# Variants of a nanobody designed against Caldicellulosiruptor HPr

The target was the phosphotransferase system phosphocarrier protein HPr from Caldicellulosiruptor.

Target sequence: MQSLHMKIENSQGISSRAAALLVQVASKFKSLILVEKDEKRANAKSIMGLMSLMVDYGDEITIITDGEDEKEALEAVLRLIQSDFSEQVADEITQQEIKKENNEENDKENNEDDNE

Starting nanobody sequence, numbered sequentially: QVQLVETGGGLVQPGGSLRLSCTASGFALRNSISRWVRQAPGKGLEWLSGIIGPEGTKTYADSVKGRFTISRDNAKNTLYLQMNSLQPDDTAVYFCAANIIIPLGPGHYTLTMRYWGQGTQVTVSS

The two are predicted to dock like this:
């Protein structure tokens, strides 16, 4: 389980547009991803859940990830938030995860050893 | 002490190039979320480009895409912005900014507030 506490510095907080982009990114990961504000938790894969937190500029939140890809999930969410919820960044993260899934399928077929 | 120091600004003719540097002290840039921002006279802050984590995505605002390149040298703890094909409306103070990822224990982190450099002036004029 990973957790990261932060202050939201985005001027619009987590708007409906930002929430949609966060859901897009979060949905590419197998891990549970939660956003917590004031001891209330929302699933980052649910736009209605995220909107119910009413996260504004200056609010403190905790991002919680739990699962096999929990570290990668946390990093991806952070990249999105710190780009001020850039649609381009969300799309790049999505493409990176598609490419990673293809590589994982190849790894099931072959084991690679850099020492060979 | 956490510090970000920009250098490399100056006066350049239209079509010219500059490379900005931002040297960090007190933390490693590879353990941060960092970017370049500018403020033109009488205008607000404009996000230009970001680099996230050790192997993170480099991203660019549409206004600078194809002309500006962000990079990072971890050994020198320095963030760069290569600016090509500069035009008069690129005239601004350029800042680097970073949020530091701080480990609190196994799997537990906090992100600092943004740290800013003092800025470096870029003036594009004939």
């Amino acid at each position: 389980m990973q957790s990261l506490h932060m202050k939201i510095e985005n001027s619009q907080g987590i708007s409906s547009r930002a929430a949609a982009l966060l859901v897009q990114v979060a949905s590419k990961f197998k891990s549970l991803i939660l956003v917590e504000k004031d001891e209330k938790r929302a699933n980052a894969k649910s736009i209605m859940g995220l909107m119910s937190l009413m996260v504004d500029y200056g609010d403190e939140i905790t991002i919680i990830t739990d699962g096999e890809d929990e570290k990668e999930a946390l990093e991806a969410v952070l990249r999105l938030i710190q780009s001020d919820f850039s649609e381009q960044v969300a799309d790049e993260i999505t493409q990176q995860e598609i490419k990673k899934e293809n590589n994982e399928e190849n790894d099931k077929e072959n084991n690679e050893d850099d020492n060979e | 002490q956490v510090q970000l120091v920009e250098t490399g600004g100056g006066l350049v003719q239209p079509g010219g190039s500059l490379r900005l540097s931002c040297t960090a002290s007190g933390f490693a840039l590879r353990n941060s979320i960092s970017r370049w921002v500018r403020q033109a006279p009488g205008k607000g802050l404009e996000w230009l480009s970001g680099i996230i984590g050790p192997e993170g995505t480099k991203t660019y605002a549409d206004s600078v895409k194809g002309r500006f390149t962000i990079s990072r040298d971890n050994a020198k703890n320095t963030l760069y912005l290569q600016m090509n094909s500069l035009q008069p409306d690129d005239t601004a103070v350029y800042f680097c900014a970073a949020n530091i990822i701080i480990p609190l224990g196994p799997g537990h982190y906090t992100l600092t507030m943004r740290y800013w450099g003092q800025g470096t002036q870029v003036t594009v004029s004939s």

All structures and binding outcomes described here were predicted by computer, not measured.

(1) L111I, in CDR3 of the starting nanobody, sent computed binding sharply down. L111 had rested against target L4 and M6 while its backbone hydrogen-bonded to that of target H5, whereas the variant could not be placed reliably. Isoleucine branches closer to the backbone, which may have fitted poorly against this target strand.

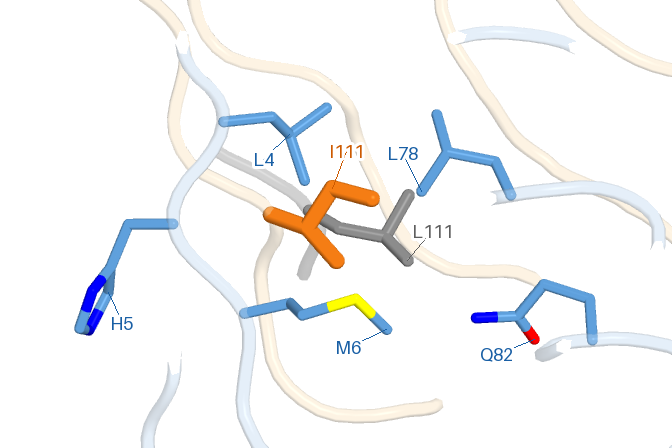
L111I beside target L4, H5 and M6, with the old side chain in gray, the new one in orange and target residues in blue. The close-ups each come from a single predicted structure, whose polar contacts are dashed; the discussion ignores those that don't recur across predictions.

(2) H108A, also in CDR3, came out far behind the starting design in the prediction. The histidine had hydrogen-bonded to target S3, and without it no dependable binding mode emerged. A methyl group was perhaps a poor neighbor for the polar serine.

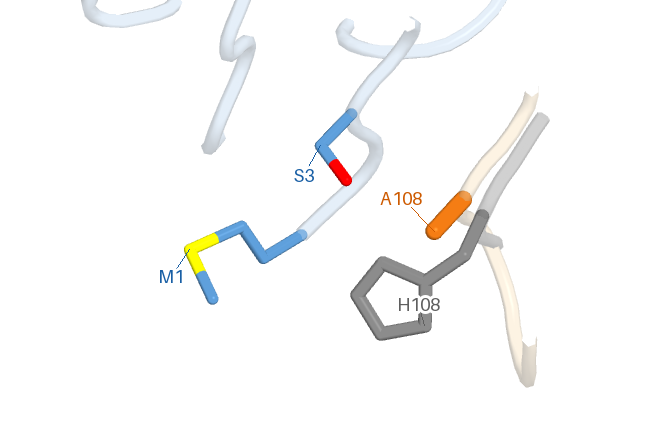
H108A near target M1 and S3.

(3) I52Q, in CDR2, gave a large predicted gain. Glutamine kept the packing against R79 in a target helix and added a hydrogen bond to the backbone of target E75, which a hydrocarbon side chain cannot make. Nanobody M113 also gained contact with target K7 and E9. This variant became the baseline.

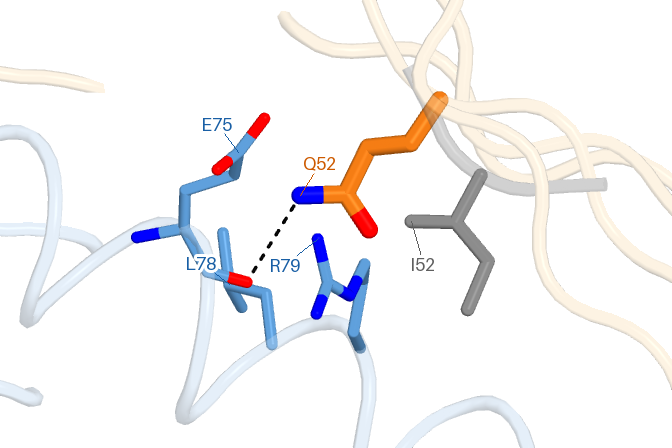
I52Q with target E75, L78 and R79.

(4) N99R, T110Y and M113P, all in CDR3, were together predicted to stabilize the complex. N99 had only hydrogen-bonded to target E9. The longer, positively charged arginine lay against that glutamate, formed a salt bridge with it, and hydrogen-bonded to target Q82 and the K7 backbone. Y110 packed against target H5 in place of threonine's bond to its backbone, while P113 gave up methionine's packing and only grazed E9. Nanobody R114 gained further salt bridging to E9. The variant did not separate the mutations' effects, and all three entered the baseline.

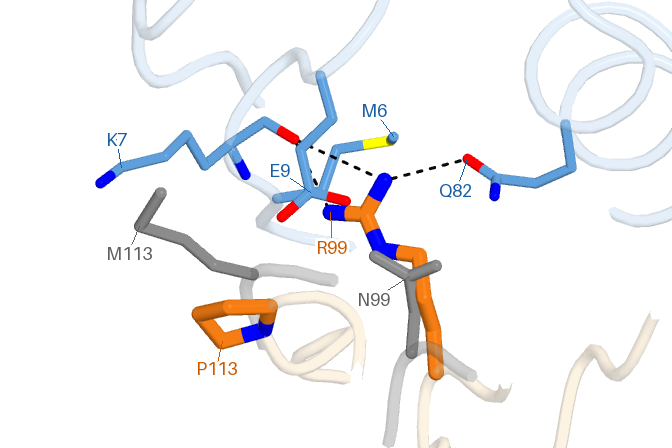
N99R and M113P with target M6, K7, E9 and Q82.

(5) With P113K, computed binding went down, so proline stayed. Despite its positive charge, lysine made no more than the same glancing contact with target E9. Nanobody R99 lost its salt bridge to E9 and R114 its packing there, suggesting that another cation disturbed the arginines around this glutamate.

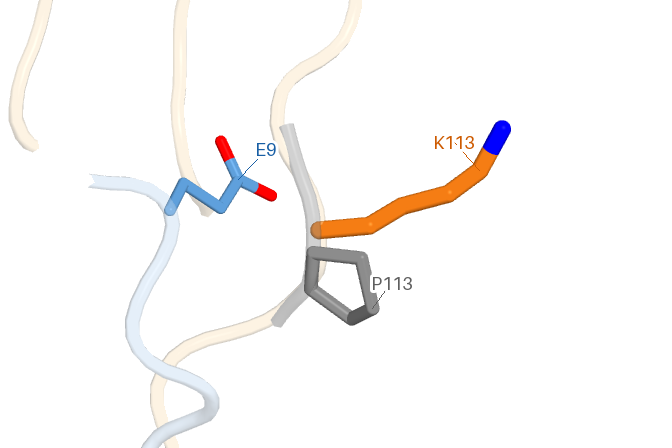
P113K next to target E9.

(6) H108A, now made in the updated baseline, produced a large predicted loss. It removed the side chain that bonded to target S3 and again left the nanobody's placement uncertain. The mutations adopted elsewhere evidently did not compensate.

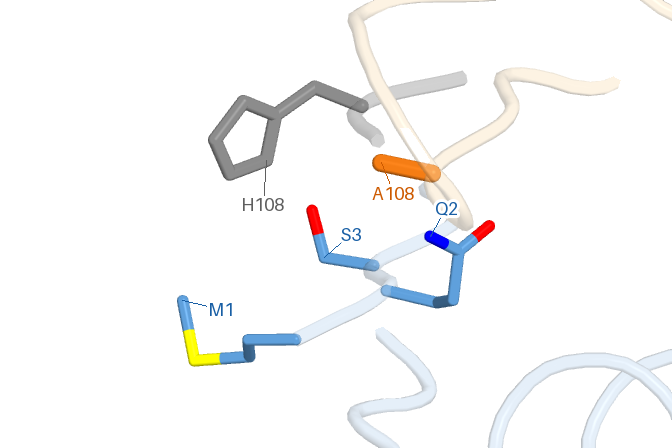
H108A overlaid on the baseline pose, with target M1, Q2 and S3.

(7) Q52I, K58T and L111F were jointly predicted to destabilize the complex severely. In the baseline, Q52 hydrogen-bonded to the backbone at target E75 and R79, L111 lay against target L4 and M6, and K58 in CDR2 had no lasting target contact. The variant yielded no trustworthy structure. Loss of the glutamine's bonds and crowding by phenylalanine were both plausible causes, but neither was isolated.

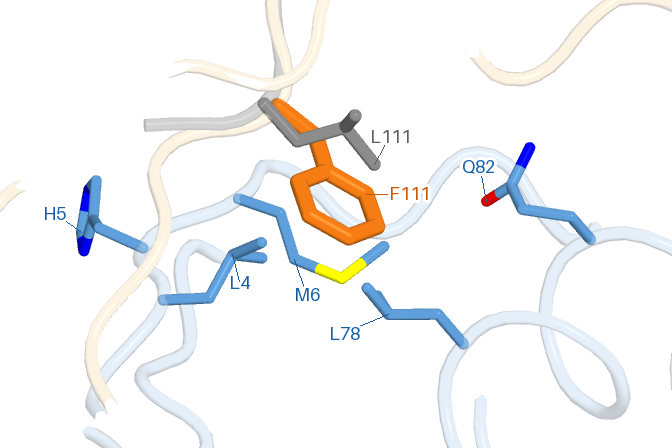
L111F overlaid on the baseline pose, with target L4, H5, M6, L78 and Q82.

(8) Q52D, Y109S and P113K together fell far behind in the prediction. The shorter aspartate lost the hydrogen bonds to the target helix and scarcely reached its R79. In CDR3, S109 preserved the backbone pairing with target S3 and H5 but lacked tyrosine's packing against L4. K113 only brushed target E9, and nanobody R114 no longer packed there. Backbone pairing apparently could not offset these combined side-chain losses.

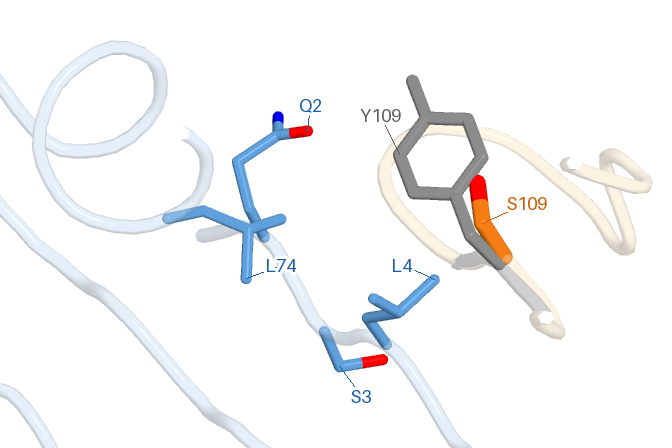
Y109S with target Q2, S3, L4 and L74.

(9) Y110T, a return to the starting residue, lowered computed binding. Threonine recovered its hydrogen bond to the backbone of target H5, but the ring's packing against that histidine disappeared, as did the salt bridge from nanobody R99 to target E9. Aromatic contact seemed the more useful interaction here, and tyrosine was retained.

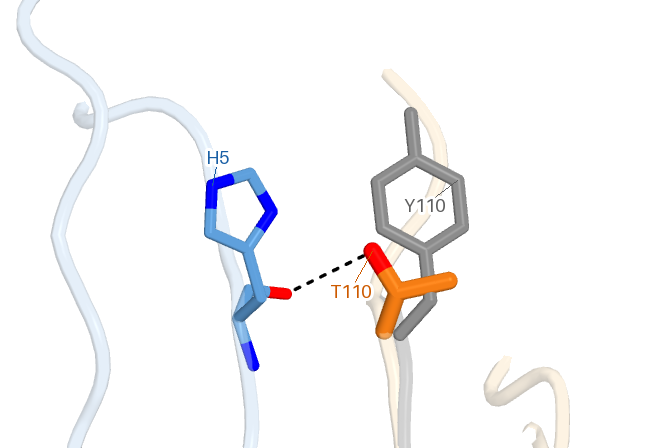
Y110T beside target H5.

(10) Combining R35T in CDR1 with R99Y and H108T led to a predicted loss. T35 lost arginine's hydrogen bond to the backbone of target Q82. Y99 leaned on Q82 but made none of R99's polar links to target K7, E9 and Q82, and T108 hardly met target S3. New contacts from nanobody W47 and T59 to Q82 did not make up the difference, and the baseline stood.

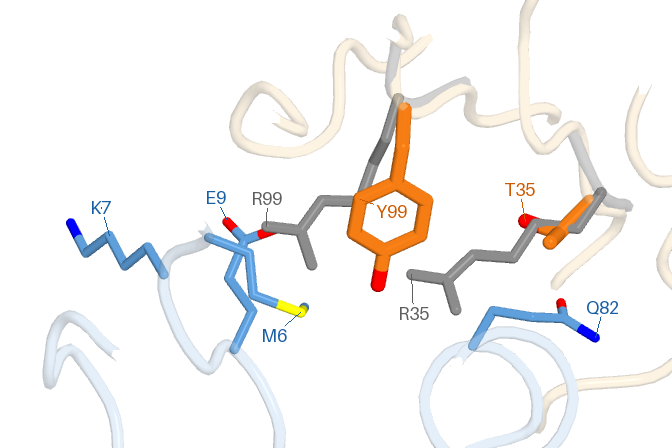
R99Y and R35T with target M6, K7, E9 and Q82.

(11) R114Y, in CDR3, came out behind in the prediction. Tyrosine kept the backbone hydrogen bond and packing with target E9 and exchanged the salt bridge for a hydrogen bond to target Q82. The nanobody shifted, however, losing the links from its R35, W47 and R99 to the target: the Q82 backbone bond, the V89 packing and the E9 salt bridge, respectively. Accommodating the rigid ring may have cost more than its new bond returned.

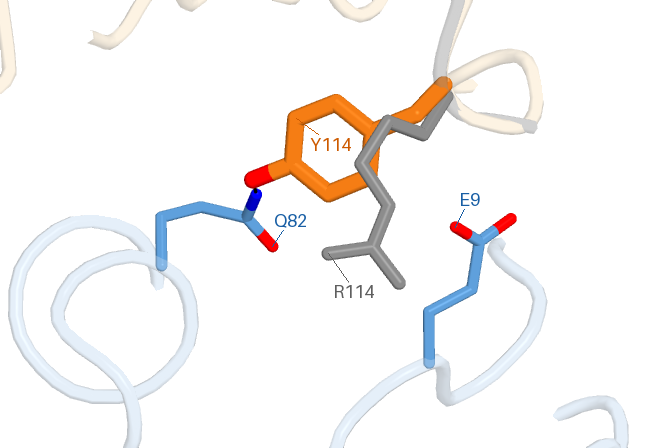
R114Y with target E9 and Q82.

(12) Q52N, R99N and Y109M in combination reduced computed binding. N52 still lay against target R79 but, one methylene shorter, made no bonds to the helix backbone. N99 held only a hydrogen bond to target E9, and nanobody R35 lost its bond to target Q82. M109 reproduced tyrosine's backbone pairing and its packing against target L4, so the contacts pointed toward the two shortened side chains without proving them responsible.

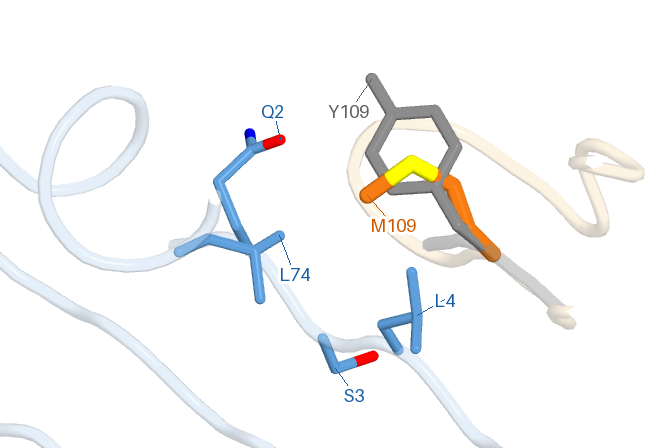
Y109M with target Q2, S3, L4 and L74.

(13) H108F was predicted to destabilize the complex greatly, and no reliable arrangement of the two proteins was found. Phenylalanine is aromatic like histidine, but it is larger and cannot hydrogen-bond to target S3. Taken with the alanine variants, this suggested that the position needed polarity or a particular size more than a ring.

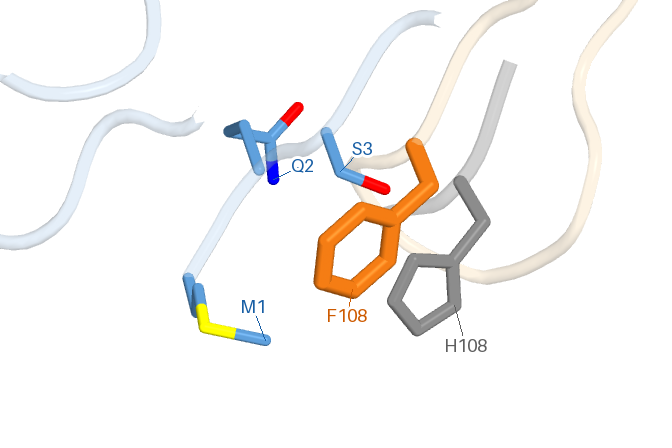
H108F overlaid on the baseline pose, with target M1, Q2 and S3.

(14) R114A raised computed binding and was carried into the baseline. Alanine kept the backbone hydrogen bond to target E9 while giving up the salt bridge and packing, and nanobody R35 lost its bond to the backbone of target Q82. The contacts therefore did not explain the gain. Possibly, with nanobody R99 already paired to E9, a second arginine brought more crowding than benefit.

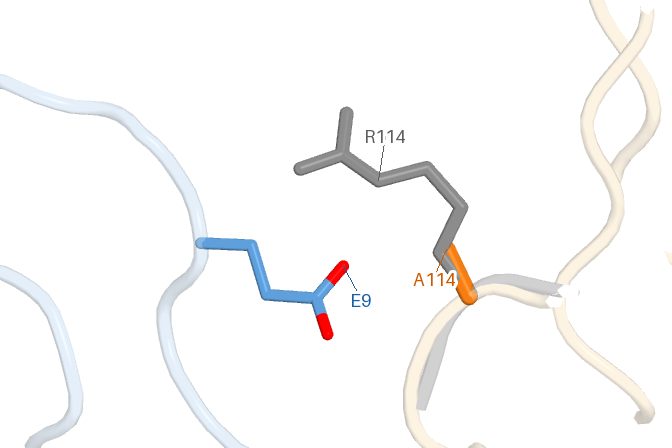
R114A beside target E9.

(15) H108T on its own left computed binding about level, and histidine was kept. Threonine made only marginal contact with target S3, so histidine's hydrogen bond was dispensable, at least in this baseline. A modest polar side chain may have sufficed where alanine and phenylalanine had not.

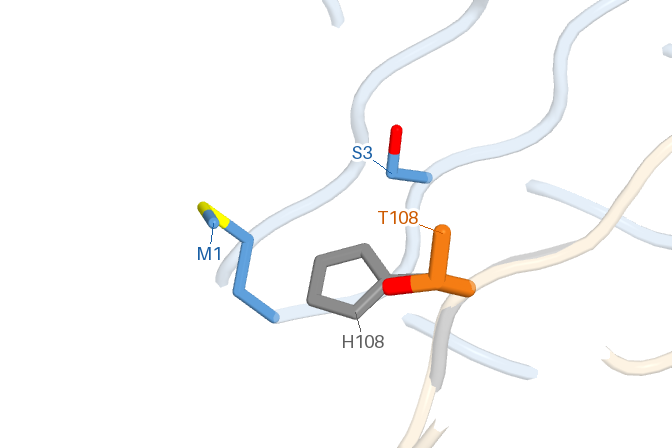
H108T near target M1 and S3.

(16) Q52Y, Y110Q and A114R together caused a steep predicted loss. They replaced the amide that bonded to target E75 and R79, removed the ring that lay against target H5, and restored arginine near target E9. The modelled complex was too uncertain to reveal new contacts, and the loss could not be assigned to any one mutation.

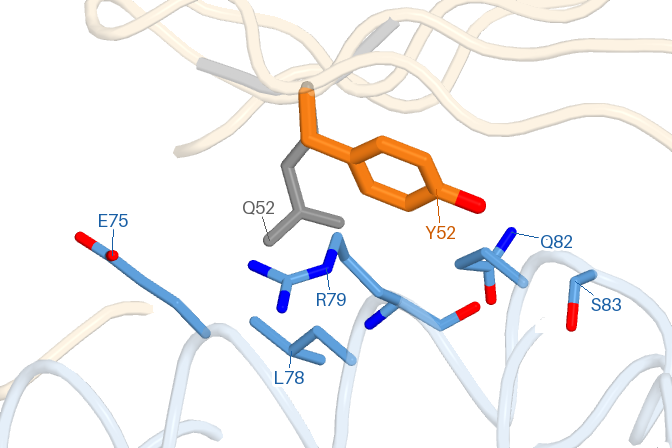
Q52Y overlaid on the baseline pose, with target E75, L78, R79, Q82 and S83.

(17) R99N alone brought computed binding down, so arginine remained. Asparagine hydrogen-bonded to target E9 but lost the salt bridge and packing there, along with the bonds to target Q82 and the K7 backbone. This isolated the contribution of R99, which probably came from both its reach and its charge.

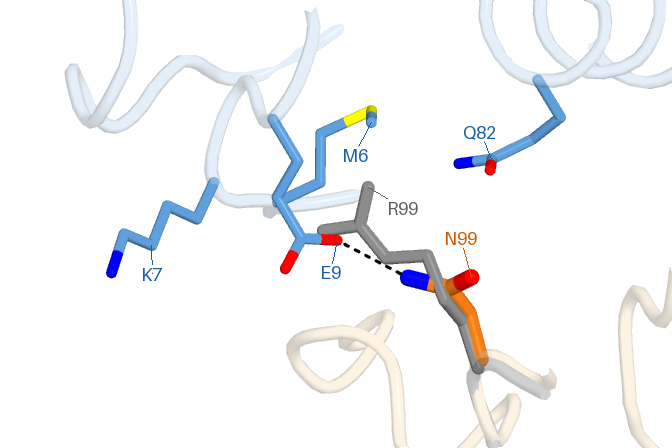
R99N with target M6, K7, E9 and Q82.

The best design was variant 14, carrying I52Q, N99R, T110Y, M113P and R114A. It came out far ahead of the starting nanobody in the prediction, with a confidently modelled interface.

Final sequence: QVQLVETGGGLVQPGGSLRLSCTASGFALRNSISRWVRQAPGKGLEWLSGIQGPEGTKTYADSVKGRFTISRDNAKNTLYLQMNSLQPDDTAVYFCAARIIIPLGPGHYYLTPAYWGQGTQVTVSS

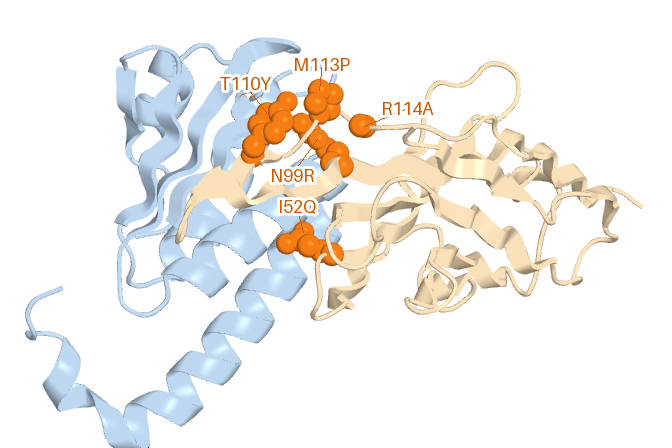
The final complex, with the target in pale blue, the nanobody in pale orange and side chains that differ from the start as orange spheres.

Overall, the predictions favored a CDR3 that paired with the target strand at S3 and H5 through the backbones of nanobody G107, Y109 and L111. Along this segment they preferred histidine or threonine at 108, tyrosine at 110 against target H5, and leucine at 111 against target L4 and M6. Tyrosine or methionine at 109 maintained packing with L4, although that position was never varied alone.

Elsewhere, the predictions favored glutamine at nanobody position 52 to reach the target helix backbone, and arginine at 99 to link target K7, E9 and Q82, with compact, uncharged residues at nanobody positions 113 and 114. Nanobody I33, W47, T57 and T59 packed along the target's helical face and K65 formed a salt bridge with target E92, but none of these was varied. The substitutions to avoid, as judged by computed binding, were alanine or phenylalanine at 108, isoleucine at 52 or 111, and those accompanied by loss of the salt bridge between nanobody R99 and target E9, such as R99N, Y110T, P113K and R114Y.